# Substitutions in a nanobody against a TetR family regulator

The surface this nanobody covers is largely helical, with aromatic and aliphatic side chains flanked by charged ones. It belongs to a TetR family transcriptional regulator C-terminal domain-containing protein from Actinomycetes.

Target sequence: MLGEGPCQGLPDGRVRGQDPIGHVQAARHYAERYRNLRQFYEAVFSALAERGELTSPIEPAALATMTIALINGLQQQWLFDRDSVNVEGAIRTFLLSIIPGLAA

Starting nanobody: QVKLEESGGGLVQAGGSLRLSCAASGRIDLGVPMGWFRQTPGKERELVAAIGSGGSVTHYADSVKGRFTISRDNAKSTVYLQMNSLKPEDTAVYYCAAGPMRSASFYWGPGTQVTVSS

Computed backbone of the complex, before any changes:
Amino acid sequence: MLGEGPCQGLPDGRVRGQDPIGHVQAARHYAERYRNLRQFYEAVFSALAERGELTSPIEPAALATMTIALINGLQQQWLFDRDSVNVEGAIRTFLLSIIPGLAA
Amino acid sequence: QVKLEESGGGLVQAGGSLRLSCAASGRIDLGVPMGWFRQTPGKERELVAAIGSGGSVTHYADSVKGRFTISRDNAKSTVYLQMNSLKPEDTAVYYCAAGPMRSASFYWGPGTQVTVSS
């Protein structure tokens, strides 16, 4: 059952299980990181949507959440099979499918 | 490995201007979106401005709209933040960030201090 927690397998997601204060601090860092990532991607997707440069009807906030989840999931697969998963390539392919101007 | 380094911070009087630069080294030519965050002591980092890979798509926090302009020069691997009409509440450490394409984590610079005196 090791490695199922949201902090397992992430660069800074290790949790001190024996230190309650350290556990709370780790959870706050994890939440802040994801809030910053969501805020950032939402800002970029919103600006693209305002310019008519997204081909997806999905709301920018939802796209941001989905993109972060995709990166996490691909990174997790890469940790188990480093030779078979191209995380950057997969993310770029996904983004090209919703931002056609990215290819230019 | 990607490294980001900010420059251009300093002390300036209210109403003044500063231009921050963020030089990227390593493999930053992948067309990632970039941005500027800022942080005051005891508070979380907040997004100030973001710019898409092509340089034409920009976003600004409401508190800086009309005063700050983000731009990028992909040939020089550099992102800029032009800060005009500075206010004391703009005082913070400013961090350059490159959006992640490999892990769910930003690449961050070490930050540059901006202090706006009244």

Numbering runs sequentially along each chain and follows no antibody scheme. All structures and binding changes here are computational predictions, with nothing measured at the bench.

At the start, binder P33, F37, L47, A50 and F106 surround target F40. CDR2 lies along target A43 to R51, and CDR3 reaches target Y41, E88 and I91. Each trial makes substitutions in the reference, the best design so far, and only an improvement replaces it.

## Trial 1: G54R, G99L and F106M

Binder G54 in CDR2 has no consistent partner. In CDR3, G99 grazes target F40 and Y41, while F106 rests against target N36, L37 and F40.

With these substitutions, the binder is predicted to outbind the starting design, and it becomes the reference. L99 now lies against both target rings, M106 keeps the phenylalanine's partners, and R54 brushes target A104. Binder R45 and S56 gain backbone hydrogen bonds to target R35 and R51, respectively. Leucine plausibly fills space that glycine left empty, but its share cannot be isolated.

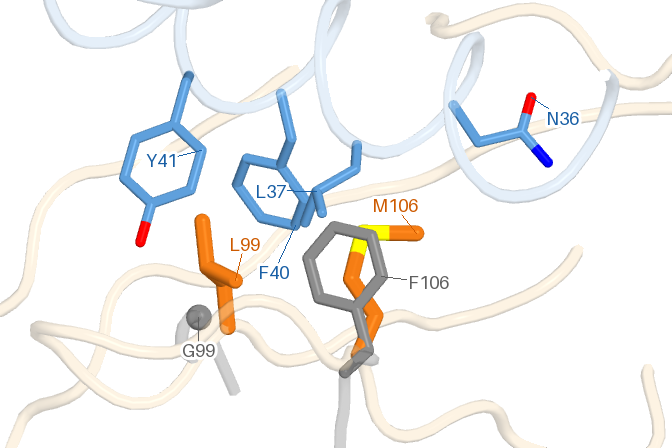
F106M and G99L beside target N36, L37, F40 and Y41, with old side chains gray, new ones orange and target residues blue. In every panel, a dashed line is a polar contact in that particular model; the description keeps to bonds found in a majority of the models.

## Trial 2: P33R, G35R and L99M

In CDR1, binder P33 leans on target F40 and G35 just reaches it. Binder L99 contacts target F40 and Y41.

Predicted recognition is far poorer than in the reference, and the variant cannot be placed reliably on the target. Two bulky, charged arginines probably suit this hydrophobic patch badly, although any of the three changes could contribute.

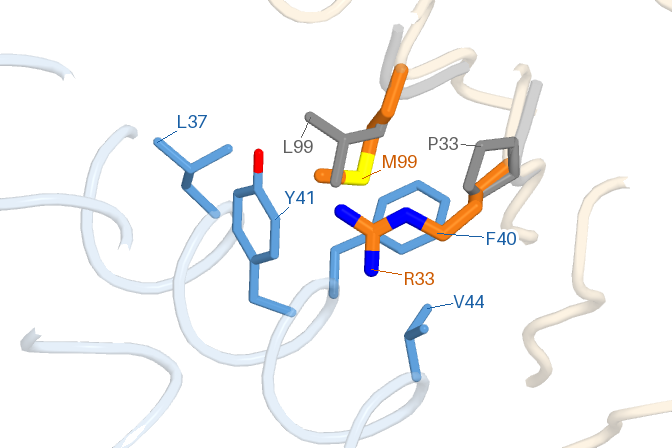
L99M and P33R, overlaid on the earlier pose, near target L37, F40, Y41 and V44.

## Trial 3: G35D

Binder G35, at the edge of target F40, now changes alone.

The substitution sharply weakens modelled binding, again leaving no trustworthy arrangement of the complex. Aspartate likely brings bulk and a hard-to-solvate charge into the close quarters around the ring.

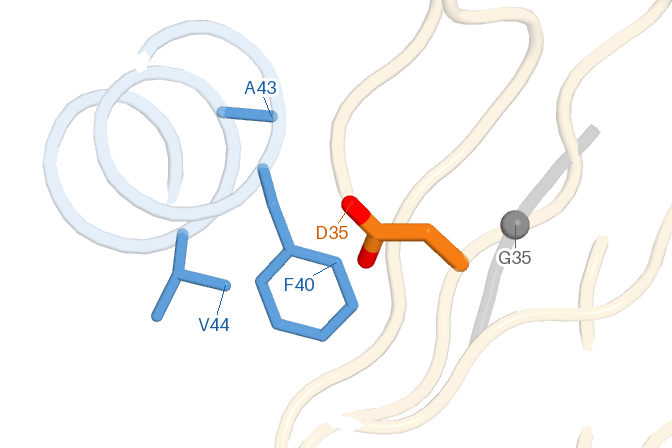
G35D with target F40, A43 and V44.

## Trial 4: H59Y

Binder H59 in CDR2 sits against target A43.

Carrying H59Y, the binder forms a predicted interaction about as strong as the reference's. Tyrosine meets the same alanine, suggesting that either ring can cover its methyl group.

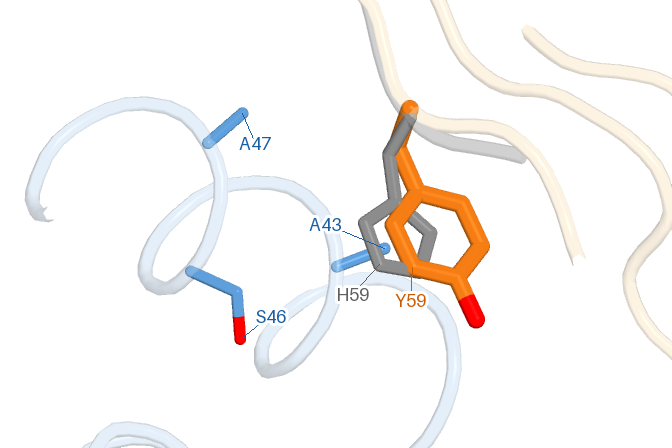
H59Y beside target A43, S46 and A47.

## Trial 5: M106N

Binder M106 spans target N36, L37 and F40.

Following M106N, predicted binding is essentially unaltered. The shorter asparagine retains only target F40, and binder P33 loses its contact with that ring. Methionine's wider reach seems dispensable.

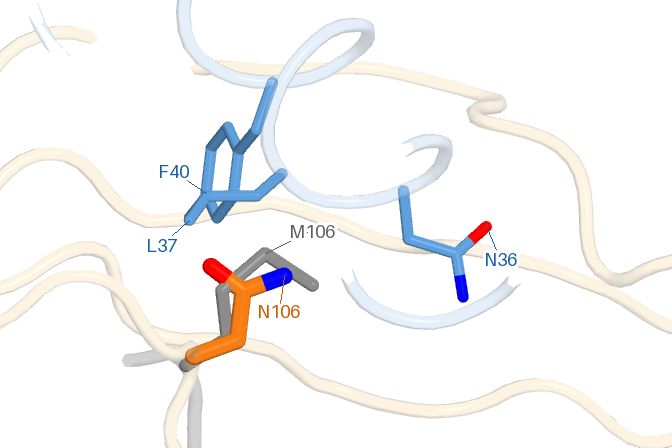
M106N with target N36, L37 and F40.

## Trial 6: M106Q

The same methionine, against target N36, L37 and F40, becomes glutamine.

With M106Q in place, the binder is expected to roughly match the reference. Q106 reaches target L37 and F40, while binder P33 again leaves the ring. Position 106 apparently accepts a neutral amide as readily as a hydrophobic chain, and methionine stays.

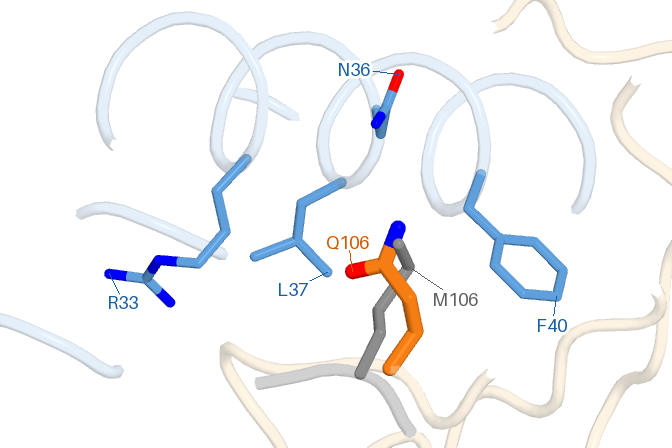
M106Q among target R33, N36, L37 and F40.

## Trial 7: V57A and S103T

Binder V57 contacts target A47, L48 and R51. In CDR3, S103 makes a backbone hydrogen bond to target Y41.

In this variant, computed recognition improves, and both substitutions carry forward. A57 retains only target A47, while T103 lacks the hydrogen bond and skims target I71. Binder S56 also loses its bond to target R51. These mostly lost contacts do not explain the gain, and neither substitution can be credited alone.

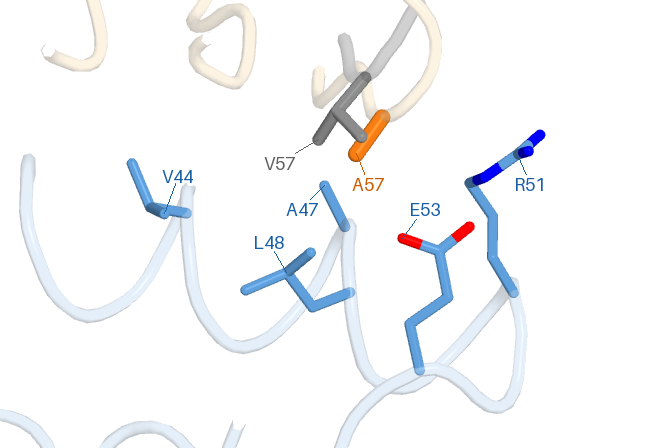
V57A near target V44, A47, L48, R51 and E53.

## Trial 8: S105N

Binder S105 in CDR3 lightly touches target M1 and L37.

S105N leaves predicted binding about where it was. Asparagine hydrogen-bonds to target R33, but such a bond may do little more than replace one to water.

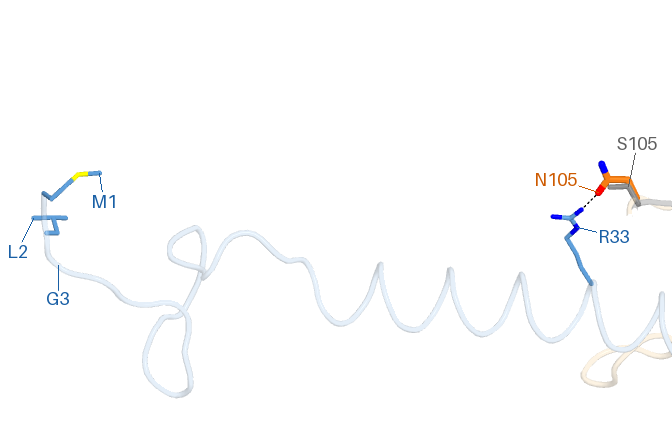
S105N beside target M1, L2, G3 and R33.

## Trial 9: L30R

Binder L30 in CDR1 makes no lasting contact with the target.

Carrying L30R, the binder has a modelled interaction comparable to the reference's. Arginine finds no partner either, as expected for a position outside the interface.

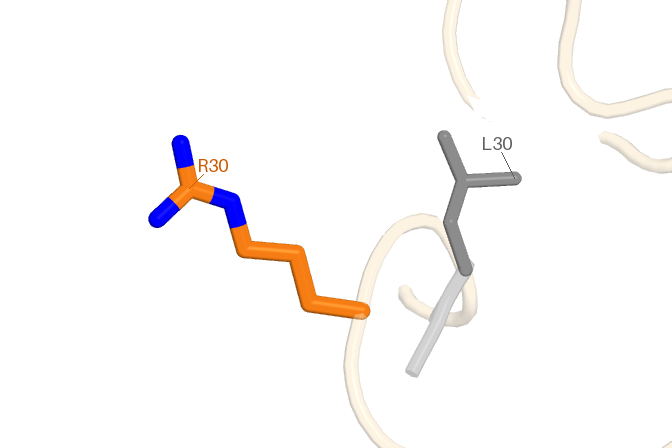
L30R, with no target residue near enough to draw.

## Trial 10: G35M, R54N and A57Q

Binder G35 borders target F40, and A57 rests on target A47. In the current reference, binder R54 lies against target G101 and hydrogen-bonds to its backbone.

Following these substitutions, predicted binding is greatly reduced. M35 meets target F40, but binder F37 and A97 lose their contacts with it. N54 no longer engages the target, and Q57 only grazes target R51 and E53. Methionine may crowd the ring away from its other partners, consistent with G35D, though the CDR2 losses could matter too.

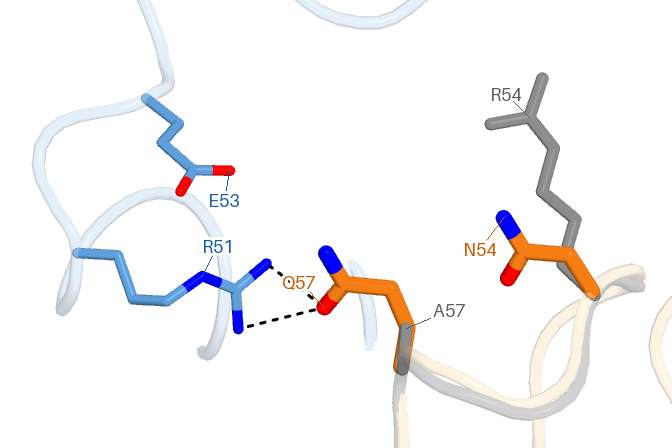
A57Q and R54N near target R51 and E53, with the old binder overlaid on the new pose.

## Trial 11: M34F and A50F

Binder M34 is in marginal contact with target F40, while A50 sits directly against it.

With both phenylalanines in place, the binder is predicted to fall far short of the reference. F34 remains marginal, but F50 spreads across target F40, A43, V44 and A47. Meanwhile, binder P33, R54 and A57 lose their respective interactions with target V44, G101 and A47. The larger ring at 50 may wedge the surfaces apart, although an effect of F34 cannot be excluded.

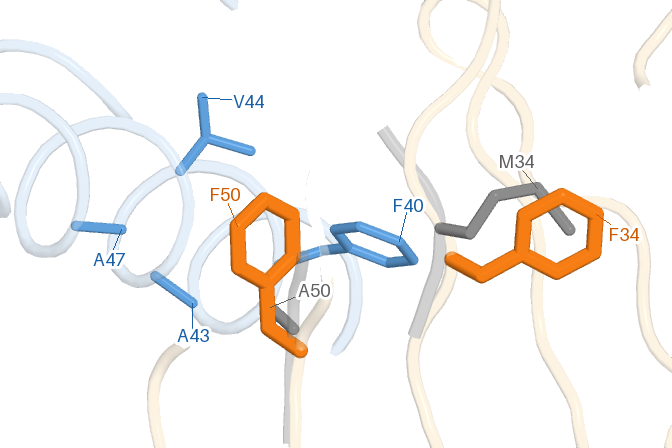
A50F and M34F with target F40, A43, V44 and A47.

## Trial 12: R102L

Binder R102 in CDR3 lies against target E88 and forms a salt bridge with it.

In the R102L variant, predicted recognition improves, giving a new reference. Leucine gives up the salt bridge but nestles against target E88, I91 and R92, and binder A104 gains a backbone hydrogen bond to target Y41. Covering isoleucine and the aliphatic stems of the charged residues is probably worth more than the ion pair. Removing a positive charge near target R92 may also help.

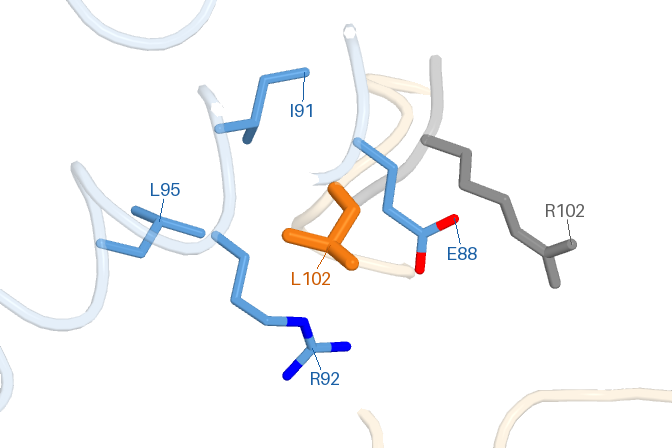
R102L against target E88, I91, R92 and L95.

## Trial 13: M101L

Binder M101 contacts target Y41, V44 and F45, and makes a backbone hydrogen bond to that tyrosine.

M101L leaves computed binding much as it is. The shorter, branched leucine keeps the bond and the contact with target Y41 but loses V44 and F45. Engaging the tyrosine may be this position's main job.

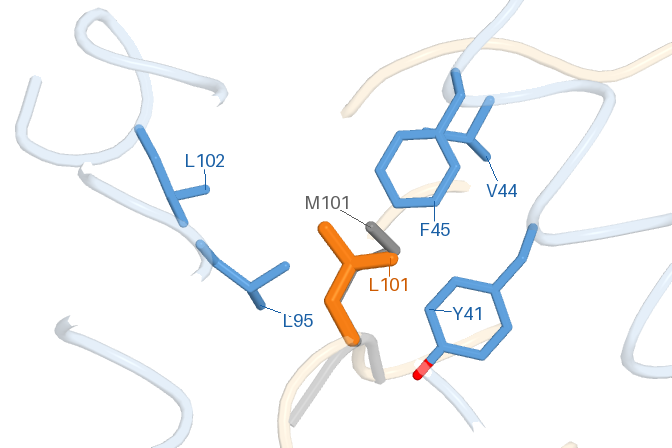
M101L among target Y41, V44, F45, L95 and L102.

## Trial 14: T103D

Binder T103 only skirts target I71 and Q75.

Carrying T103D, the binder forms a predicted interaction on a par with the reference's. Aspartate makes the same glancing contacts, though binder A104 loses its bond to target Y41. This position probably remains exposed enough to tolerate a charge.

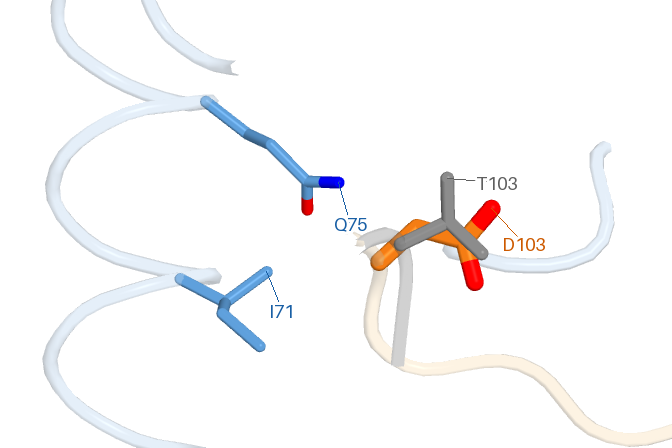
T103D near target I71 and Q75.

## Trial 15: A104G

Binder A104 touches target I71 and makes a backbone hydrogen bond to target Y41.

Following A104G, predicted binding is enhanced, and the variant becomes the reference. Glycine keeps the bond and sheds the contact with target I71. No new contact explains the gain, but losing the methyl group may relieve crowding or let CDR3 settle more comfortably.

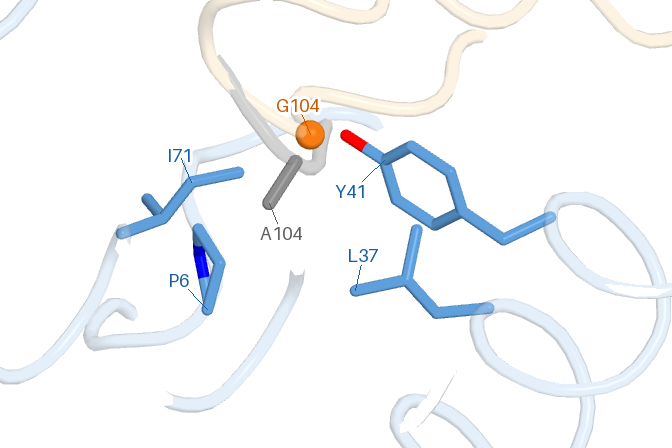
A104G with target P6, L37, Y41 and I71.

## Trial 16: G55S and M101L

Binder G55 in CDR2 stands clear of the target, while M101 engages target Y41, V44 and F45.

With this pair in place, the binder is expected to perform much like the reference. S55 stays uninvolved, and L101 again keeps only target Y41. Binder S56 gains a hydrogen bond to target R51 as A57 leaves target A47, apparently to little net effect.

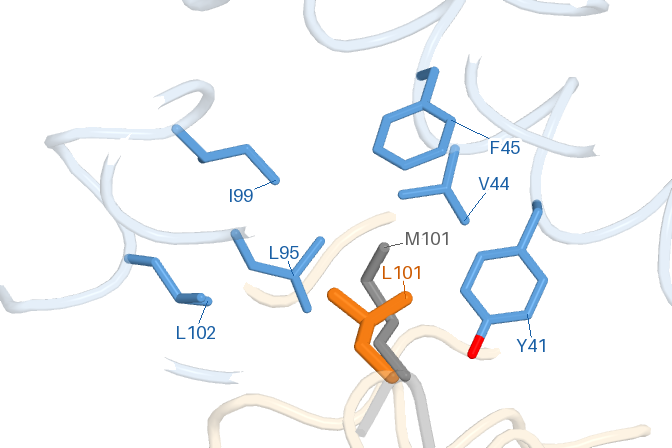
M101L beside target Y41, V44, F45, L95, I99 and L102.

## Trial 17: V32Q, G55S and M101L

The same pair is joined by a change at binder V32, which has no regular target partner.

In this variant, predicted recognition roughly equals the reference's. Q32 stays out of contact, S55 brushes target L48 and E53, and L101 holds target Y41 as before. The changes at 32 and 55 seem too peripheral to matter.

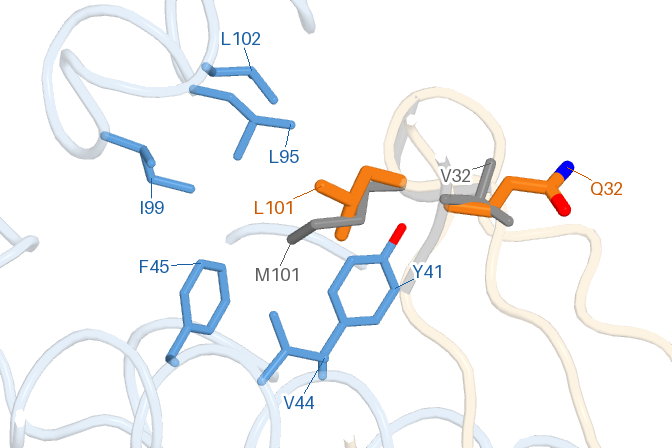
M101L and V32Q, with target Y41, V44, F45, L95, I99 and L102.

## Trial 18: L30R

Binder L30, still off the interface, is substituted again in the current reference.

L30R makes no appreciable difference to modelled binding. Arginine once more forms no stable contact, so leucine stays.

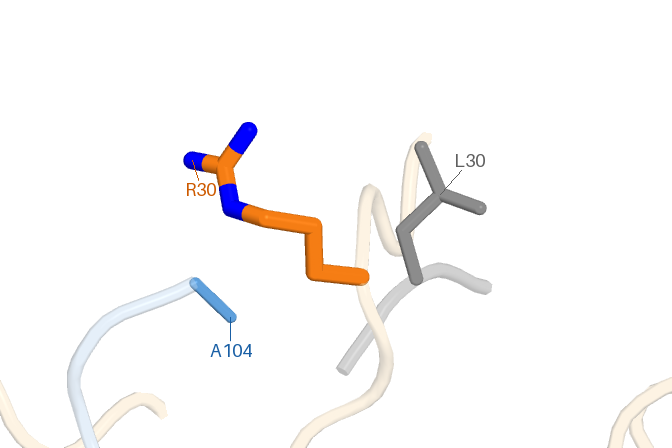
L30R with target A104.

## What this target wants from a binder

The best design is that of trial 15, carrying G54R, V57A, G99L, R102L, S103T, A104G and F106M. It is predicted to bind far better than the start, with a confidently modelled interface.

Final nanobody: QVKLEESGGGLVQAGGSLRLSCAASGRIDLGVPMGWFRQTPGKERELVAAIGSRGSATHYADSVKGRFTISRDNAKSTVYLQMNSLKPEDTAVYYCAALPMLTGSMYWGPGTQVTVSS

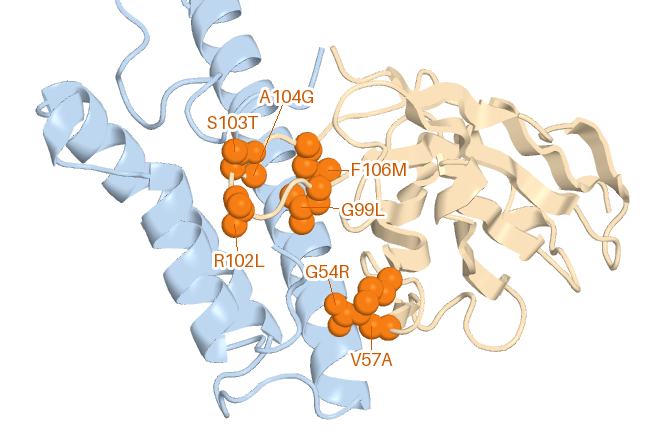
The final complex, with the target pale blue, the binder pale orange and side chains that differ from the start as orange spheres.

The predictions favor a snug, largely hydrophobic enclosure of target F40, supplied by binder F37, L47, A50, A97, L99 and M106. Target Y41 is held by binder L99 and M101, with backbone hydrogen bonds from M101 and G104. At binder 102, leucine against target I91 and R92 is favored over a salt-bridging arginine, and at 104, glycine over alanine.

Around this core, binder E44 pairs with target R35, R54 reaches the backbone of target G101, and A57 and H59 cover the helix near target A47. None of these except H59 is tested alone. Binder 59 accepts histidine or tyrosine, 101 methionine or leucine, and 106 a neutral amide, while the changes tried at 30, 32, 55 and 105 matter little.

Above all, the predictions favor avoiding bulk or charge in the tight space beside target F40. Glycine is best kept at binder 35 and, on less direct evidence, proline at 33 and alanine at 50.